# Redesigning an antibody Fv against a YdhG-like protein

The target is a YdhG-like domain-containing protein from Lactobacillales, and the sequence used may represent just one domain of it.

Target sequence: MTVITDYLATVPEAHRSYATEMYELLKKLLPKATERISYDMPSFWRGHTLVYFAAAKNHLGFYPTPQPIIAFEDDLKAYKTSKGAIQLPYDQPLPAELITKIVEFQKQRYQV

The site spans helix residues such as Tyr7 and Thr10, strand residues such as Ile37 and Tyr52, and loops carrying Tyr39, Asp40 and Lys83. The binder is an antibody Fv, made of heavy chain (HC) and light chain (LC) variable domains.

Starting design: VH: EVTLKESGPALVKPTQTLTLTCTFSGFSISKDLLRAGWIRQPPGKALEWLANIWLNDEKYYNPSLKNRLTISKDTSKNQVVLTMTNMDPVDTATYYCARARSPDDIVWGQGTMVTVSS VL: DIQMTQSPSSLSASVGDRVTITCLASEDLEIALAWYQQKPGKAPKLLIYAADILASGVPSRFSGSGSGTDYTLTISSLQPEDFATYYCQQTYSNARTFGGGTKVEIK

A model of the two together, with the target as the first chain:
Amino acid sequence: MTVITDYLATVPEAHRSYATEMYELLKKLLPKATERISYDMPSFWRGHTLVYFAAAKNHLGFYPTPQPIIAFEDDLKAYKTSKGAIQLPYDQPLPAELITKIVEFQKQRYQV
Amino acid sequence: EVTLKESGPALVKPTQTLTLTCTFSGFSISKDLLRAGWIRQPPGKALEWLANIWLNDEKYYNPSLKNRLTISKDTSKNQVVLTMTNMDPVDTATYYCARARSPDDIVWGQGTMVTVSS
Amino acid sequence: DIQMTQSPSSLSASVGDRVTITCLASEDLEIALAWYQQKPGKAPKLLIYAADILASGVPSRFSGSGSGTDYTLTISSLQPEDFATYYCQQTYSNARTFGGGTKVEIK
């Protein structure tokens, strides 16, 4: 049990499997990162916070910070974004390949 | 719809202990709570954070008030409770409870005014 | 304990003005900063989280910027409903801290 698995238990049942899928992917990609709750969001930290995610009402929020959003602008055209966040609709498959690219970009940027 | 309602005494005498309750409607604190907490605001002054309680029952307190504050959950009543000891007139304020499920999903109560005087 | 220094403490402005409010943190917050709006007799309302992300339903005339220790809230064209008190809050530490507030008044 981790603080993030405790968080997942609080996610509404309709969205819990989607949020769990994100968690398992991030845990696989960031096995040496510390799991935290930061800004009221699950996060993965290793010297810096690398990524956050949170289950919102109508989408899963993925927060890789601003630089990956700039770098992957073309890949993200299908998604609603802000400077630091990507909205992943619950009615579409988790874009595991894109998330993997973004996370590997963050790991390289922070040399982890 | 999630709503929070603060309740407790409107008037407290110096040295007494204040107990405030925050009652949740439309939300289960036993199943669904990430974080809840208390914030106060003296009349005409800034907001001051008091305490938070997290999903795993971890508790954090304002360091300048740490020895006076206790926060807890009462899951049977769907309430979060704040106790503040040794009240003083400078503690006169509106007291708010709030809960968060994510950084963009924060709900506040309407607040309850507590006056501390002889 | 992280101190937040918010400035100015008050300002007078006209409808249509560009308004900026600053918060300085005593420590690096990364981006863990929120902005709240509070009208008299009401609970605070979240405007911005993670330094620059607008909360749901907040008009686009509000924007946040900054990282590290220096943060700014900007209202690009002040509207009548924006006359209120604004607070920053650091959310980096488990022991949260609010700034001293900025009262925005009609000129």

Binder residues are marked HC or LC and numbered sequentially along each chain. Nothing here is measured: every structure and outcome is a prediction. Each step alters the best design so far, called the current lead, and is compared with it.

## Step 1: Glycine in place of LC Thr91

Q: How does binding shift, if at all, with glycine in place of LC Thr91?

A: Predicted binding shifts sharply upward, and this variant becomes the current lead. Either residue at this CDR-L3 position only grazes target Tyr39, but LC Ile31 now packs against target Tyr52. Removing the side chain may let neighboring loops settle against the target.

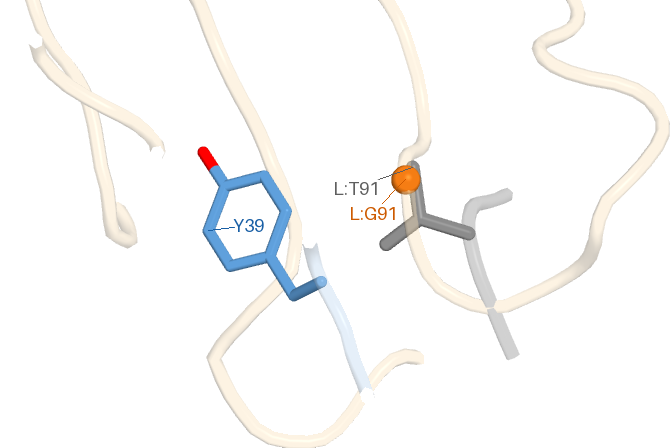
Glycine (orange) in place of LC Thr91 (gray), with target Tyr39 in blue. The close-ups each come from a single predicted structure, whose polar contacts are dashed; the text counts only contacts that most of the models share.

## Step 2: Histidine in place of HC Arg35

Q: What does histidine in place of HC Arg35 do to binding?

A: It severely erodes predicted binding. In CDR-H1, arginine's salt bridge to target Asp40 gives way to a hydrogen bond and packing. Shorter and mostly uncharged, histidine is probably a poorer match for the carboxylate. Packing elsewhere against target Asp6 and Tyr7 also disappears.

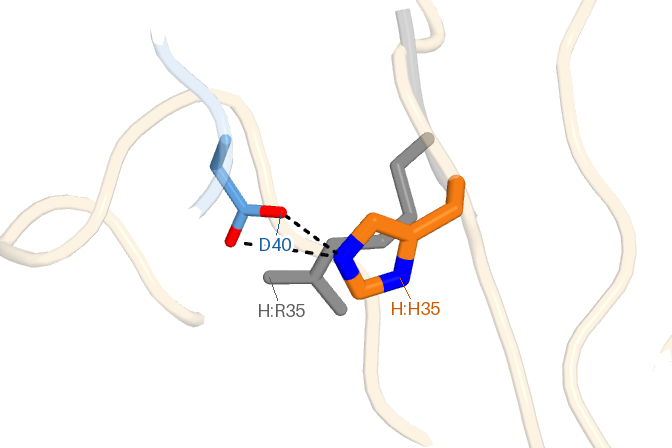
Histidine in place of HC Arg35, with target Asp40.

## Step 3: Leucine in place of HC Pro103, serine in place of LC Asp52, asparagine in place of LC Gly91

Q: Do these three changes leave affinity intact?

A: No, predicted affinity drops steeply. In the current lead, HC Pro103 rests against target Tyr39, Asp40 and Met41, LC Asp52 hydrogen-bonds to target Ser82, and LC Gly91 grazes target Tyr39. The variant cannot be placed reliably, so its contacts are unknown and no single change takes the blame.

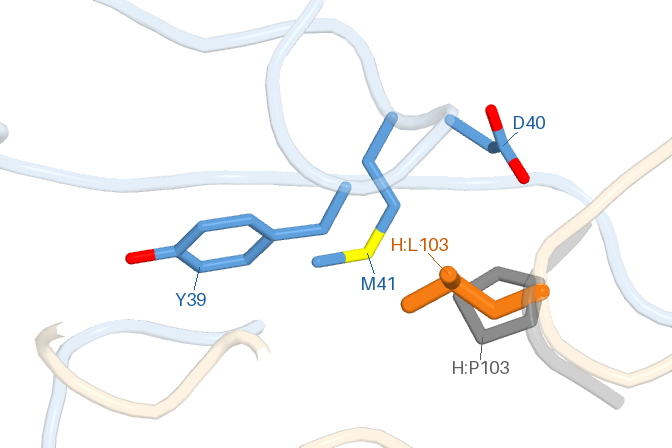
Leucine in place of HC Pro103, with target Tyr39, Asp40 and Met41.

## Step 4: Phenylalanine in place of HC Leu34, tyrosine in place of HC Arg101, valine in place of LC Ile53

Q: Is this variant a weaker or stronger partner?

A: Much weaker, by prediction. HC position 34 loses its packing against target Tyr7 and Asp40. HC position 101 trades a hydrogen bond to the target Thr10 backbone and packing against target Pro12 for glancing contacts, while LC position 53 leaves target Tyr63. These effects cannot be separated here.

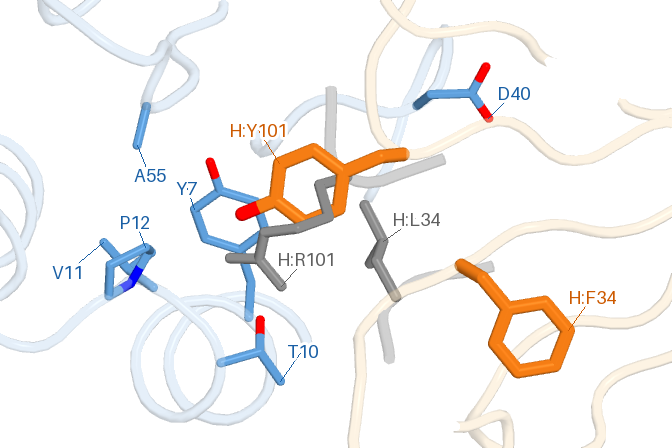
Tyrosine in place of HC Arg101 and phenylalanine in place of HC Leu34, with target Tyr7, Thr10, Pro12 and Asp40.

## Step 5: Valine in place of LC Gly91

Q: Does binding drop with valine in place of LC Gly91?

A: Yes, modelled binding drops sharply. The position still only brushes target Tyr39, but LC Glu30 and LC Ile31 both lose target Tyr52. Valine branches near the backbone, like the original threonine, which suggests that bulk here disturbs CDR-L1.

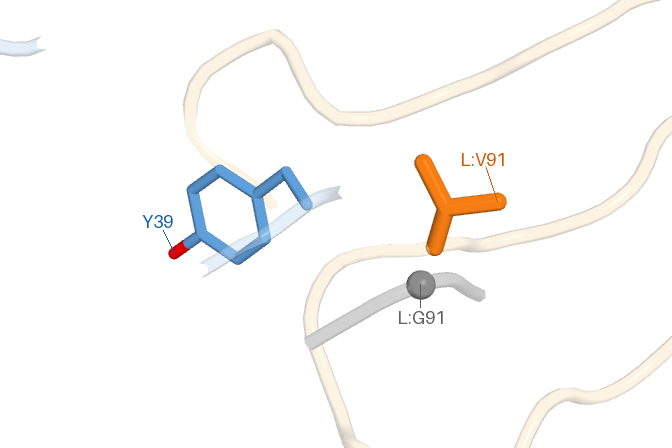
Valine in place of LC Gly91, with target Tyr39.

## Step 6: Valine in place of LC Ile31

Q: Briefly, how does valine in place of LC Ile31 affect binding?

A: It erodes predicted binding. Isoleucine reaches from CDR-L1 to target Tyr52 and Tyr63, whereas valine merely skims target Tyr39. One carbon shorter, it probably cannot reach those rings. Hydrogen bonds elsewhere are both gained and lost.

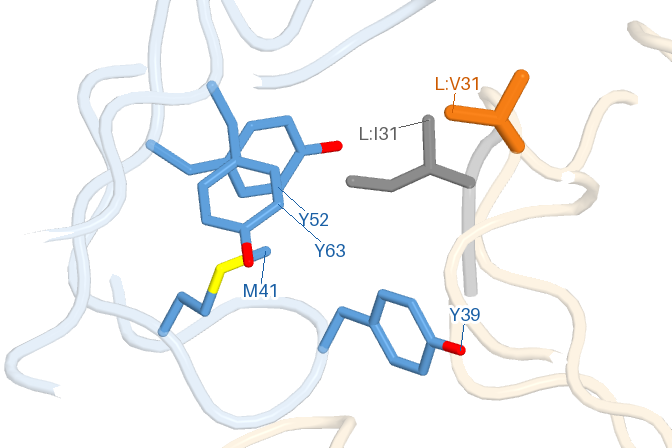
Valine in place of LC Ile31, with target Tyr39, Met41, Tyr52 and Tyr63.

## Step 7: Valine in place of LC Ala32

Q: Does valine in place of LC Ala32 leave affinity intact?

A: No, computed affinity falls a long way. Both residues pack against target Tyr39, but LC Glu30 loses target Tyr52, and LC Ile31 loses target Tyr52 and Tyr63. The extra bulk may push these CDR-L1 neighbors away.

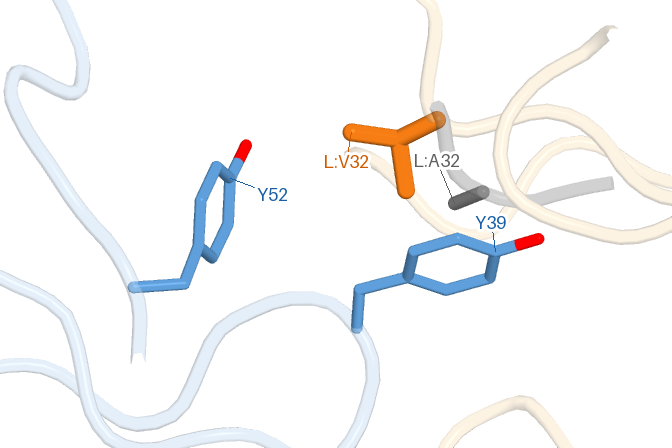
Valine in place of LC Ala32, with target Tyr39 and Tyr52.

## Step 8: Tyrosine in place of HC Trp54, asparagine in place of HC Ser102, isoleucine in place of LC Glu30

Q: Do these changes make a weaker or stronger partner?

A: Stronger, by prediction, and all three carry forward into the current lead. In CDR-H3, where serine makes only faint contacts, HC Asn102 hydrogen-bonds to target Tyr7 and the target Ala55 backbone and packs against target Ala54. HC Tyr54 keeps tryptophan's contact with target Ile37. LC Ile30 exchanges glutamate's hydrogen bonds to target Thr49 and Tyr52 for packing against target Thr65. The amide's new bonds plausibly help, but no change is tested alone.

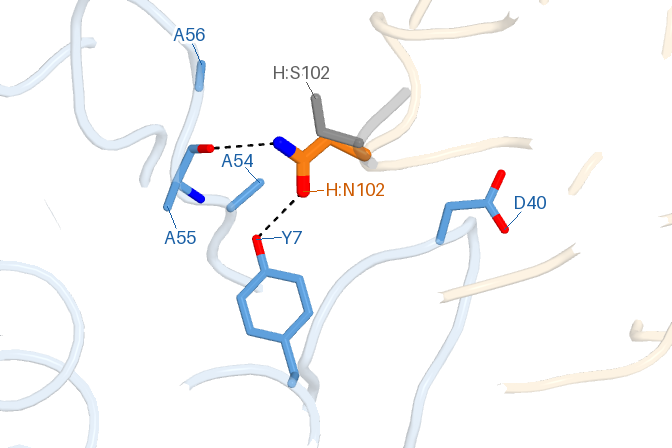
Asparagine in place of HC Ser102, with target Tyr7, Asp40, Ala54, Ala55 and Ala56.

## Step 9: Lysine in place of HC Asp32

Q: Does binding drop with lysine in place of HC Asp32?

A: No, predicted binding holds about steady, and the change is not kept. Both residues only graze target Thr10, so charge at this CDR-H1 position seems to matter little, although some contacts elsewhere rearrange.

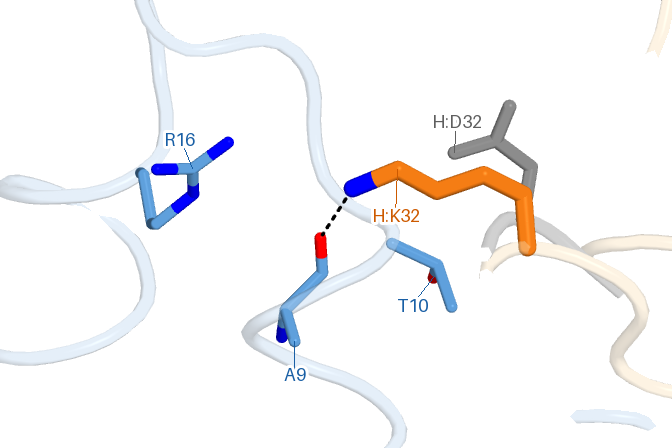
Lysine in place of HC Asp32, with target Ala9, Thr10 and Arg16.

## Step 10: Glutamate in place of HC Tyr54

Q: Which way, if any, does glutamate in place of HC Tyr54 shift binding?

A: Modelled binding shifts downward. Tyrosine in CDR-H2 lies against target Ile37, while glutamate finds no stable contact, and HC Leu34 loses target Ile37 too. This hydrophobic spot appears to suit a tyrosine or tryptophan ring better than a charge.

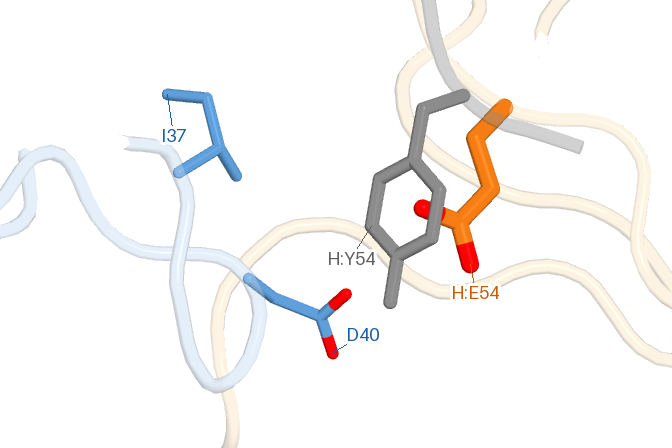
Glutamate in place of HC Tyr54, with target Ile37 and Asp40.

## Step 11: Methionine in place of HC Leu55

Q: What does methionine in place of HC Leu55 do to binding?

A: It leaves predicted binding much as it is, so leucine stays. Packing from this CDR-H2 position moves from target Asp6 and Tyr7 to target Asp6 and Thr10. The helix surface seems to accept either nonpolar side chain.

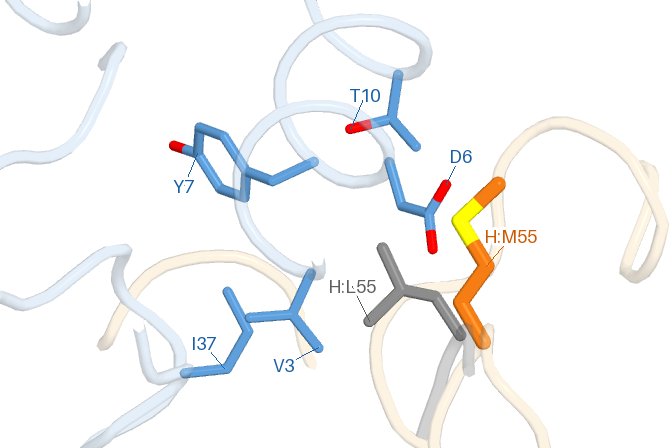
Methionine in place of HC Leu55, with target Val3, Asp6, Tyr7, Thr10 and Ile37.

## Step 12: Glutamate in place of LC Asp52

Q: Is affinity intact with glutamate in place of LC Asp52?

A: No, predicted affinity drops. Glutamate keeps this CDR-L2 position's hydrogen bond to the target Lys83 backbone and adds packing and a salt bridge with that lysine. However, HC Arg101 loses its bond to the target Thr10 backbone, and LC Ile31 leaves target Pro66. The local contacts do not explain the drop, though these distant losses might.

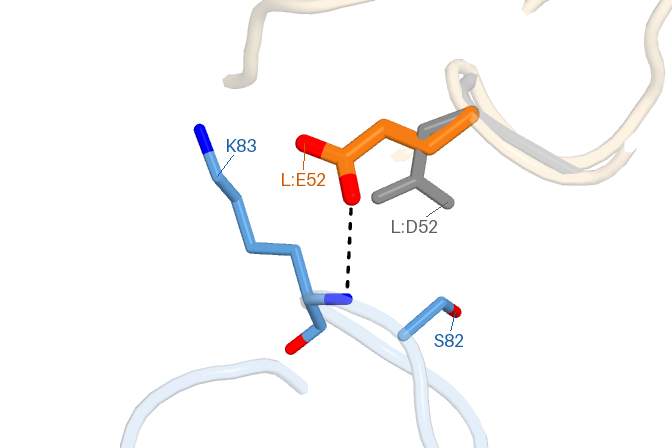
Glutamate in place of LC Asp52, with target Ser82 and Lys83.

## Step 13: Valine in place of HC Asn102

Q: Does valine in place of HC Asn102 make a weaker or stronger partner?

A: Far weaker, the prediction says. Hydrogen bonds to target Tyr7 and the target Ala55 backbone vanish, leaving only slight contacts. Valine's side chain cannot form such bonds, which probably accounts for much of the loss.

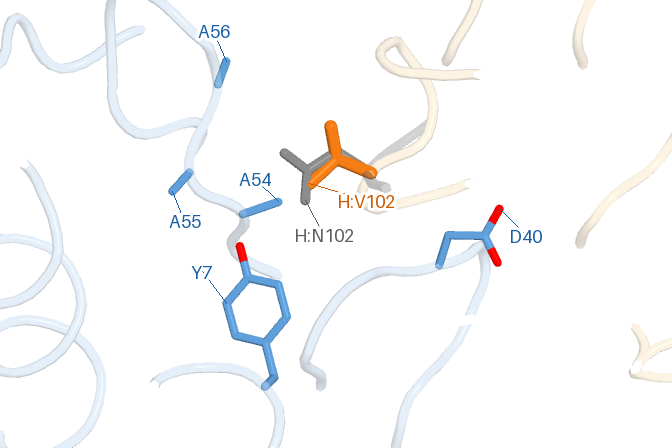
Valine in place of HC Asn102, with target Tyr7, Asp40, Ala54, Ala55 and Ala56.

## Step 14: Tyrosine in place of HC Arg101

Q: Does binding drop with tyrosine in place of HC Arg101 alone?

A: No, computed binding roughly holds, and arginine stays. Tyrosine lacks arginine's bond to the target Thr10 backbone but still hydrogen-bonds to that residue, and packs against it and target Tyr7. This hints that the other changes drive the loss in step 4, although the current lead now differs.

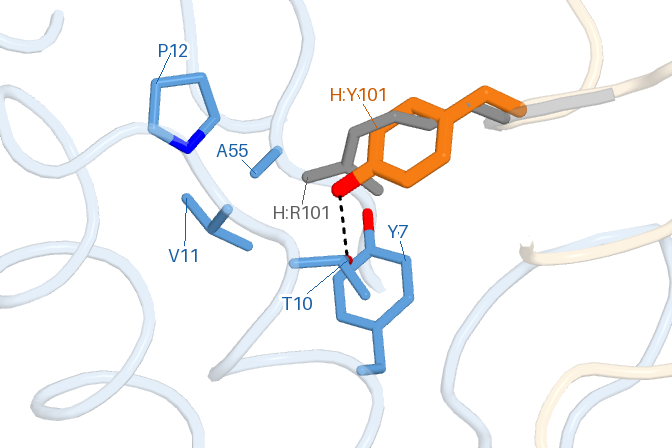
Tyrosine in place of HC Arg101, with target Tyr7, Thr10, Val11, Pro12 and Ala55.

## Step 15: Valine in place of HC Leu34, proline in place of HC Asn102, leucine in place of LC Ile30

Q: How does binding shift, if at all, with these three changes?

A: Predicted binding shifts far downward. HC position 34 loses its packing against target Tyr7, Ile37 and Asp40. HC Pro102 lies against target Asp40 without asparagine's hydrogen bonds, and LC position 30 moves from target Thr65 to target Tyr39. The whole binder sits differently, and no one change can be singled out.

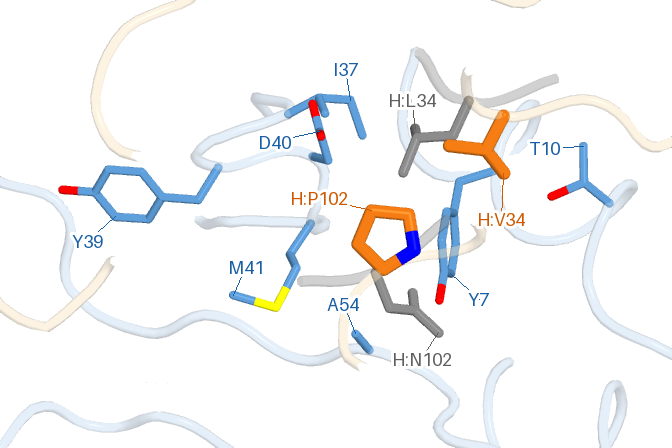
Proline in place of HC Asn102 and valine in place of HC Leu34, with target Tyr7, Thr10, Ile37, Asp40 and Ala54.

## Step 16: Leucine in place of LC Ile53

Q: Briefly, how does leucine in place of LC Ile53 affect binding?

A: It leaves modelled binding about the same and is not adopted. Both isomers pack from CDR-L2 against target Ser82, and leucine also reaches target Tyr63. Their similar size and chemistry may make them interchangeable here.

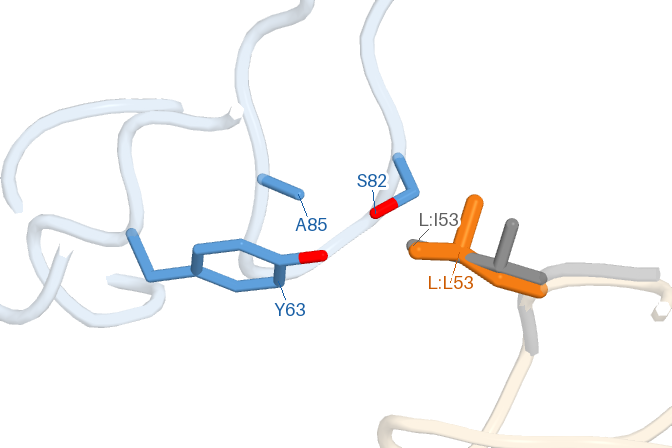
Leucine in place of LC Ile53, with target Tyr63, Ser82 and Ala85.

## Step 17: Isoleucine in place of HC Lys31

Q: Does isoleucine in place of HC Lys31 leave affinity intact?

A: Yes, predicted affinity is essentially intact, and lysine stays. Either residue scarcely reaches target Thr10, so this CDR-H1 position probably contributes little.

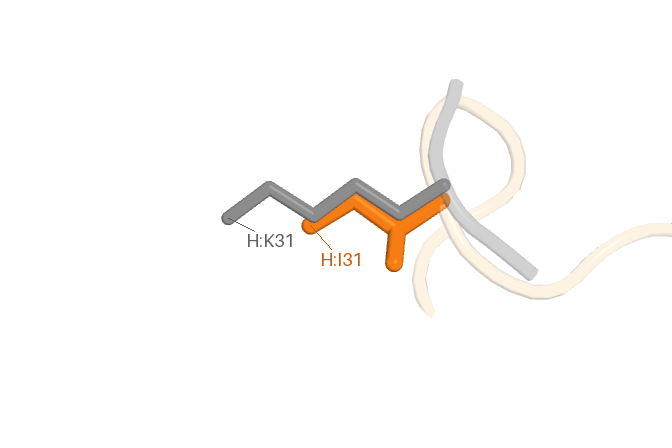
Isoleucine in place of HC Lys31, with no target residue near enough to show.

## The resulting design

The best design overall comes from step 8, with predicted binding far above that of the start and a confidently modelled interface. It carries tyrosine in place of HC Trp54, asparagine in place of HC Ser102, isoleucine in place of LC Glu30 and glycine in place of LC Thr91.

Final design: VH: EVTLKESGPALVKPTQTLTLTCTFSGFSISKDLLRAGWIRQPPGKALEWLANIYLNDEKYYNPSLKNRLTISKDTSKNQVVLTMTNMDPVDTATYYCARARNPDDIVWGQGTMVTVSS VL: DIQMTQSPSSLSASVGDRVTITCLASEDLIIALAWYQQKPGKAPKLLIYAADILASGVPSRFSGSGSGTDYTLTISSLQPEDFATYYCQQGYSNARTFGGGTKVEIK

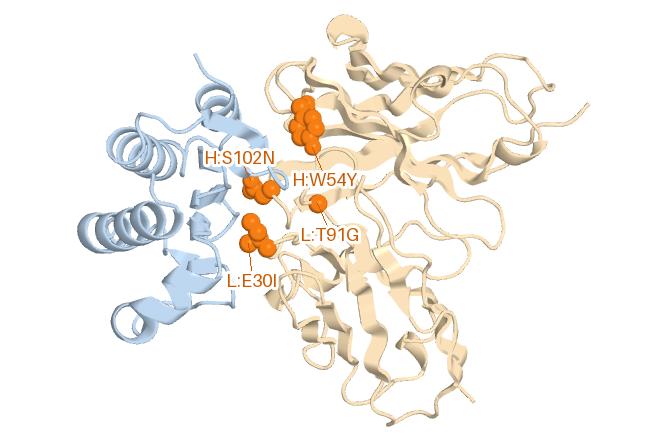
The final complex, with the target in pale blue, the binder in pale orange and side chains that differ from the start as orange spheres.

## What this target wants from a binder

The predictions favor positive charge beside target Asp40, which forms salt bridges with HC Arg35 and with LC Arg96, a position never varied. They also favor an amide at HC position 102 for target Tyr7 and the target Ala55 backbone, and an aromatic ring at HC position 54 against target Ile37. HC Leu34 and HC Pro103 supply nonpolar packing around target Asp40, though neither is tested alone.

On the LC, the predictions favor glycine at position 91, small alanine at 32 against target Tyr39, isoleucine over valine at 31, and aspartate over glutamate at 52 beside target Lys83. HC positions 31, 32, 55 and 101 and LC position 53 tolerate the single changes tried, without predicted gain.

The changes to avoid, by these predictions, are those that remove the charge at HC position 35, strip the hydrogen bonds from HC position 102, put an acid against target Ile37, or add branched bulk at LC positions 32 and 91.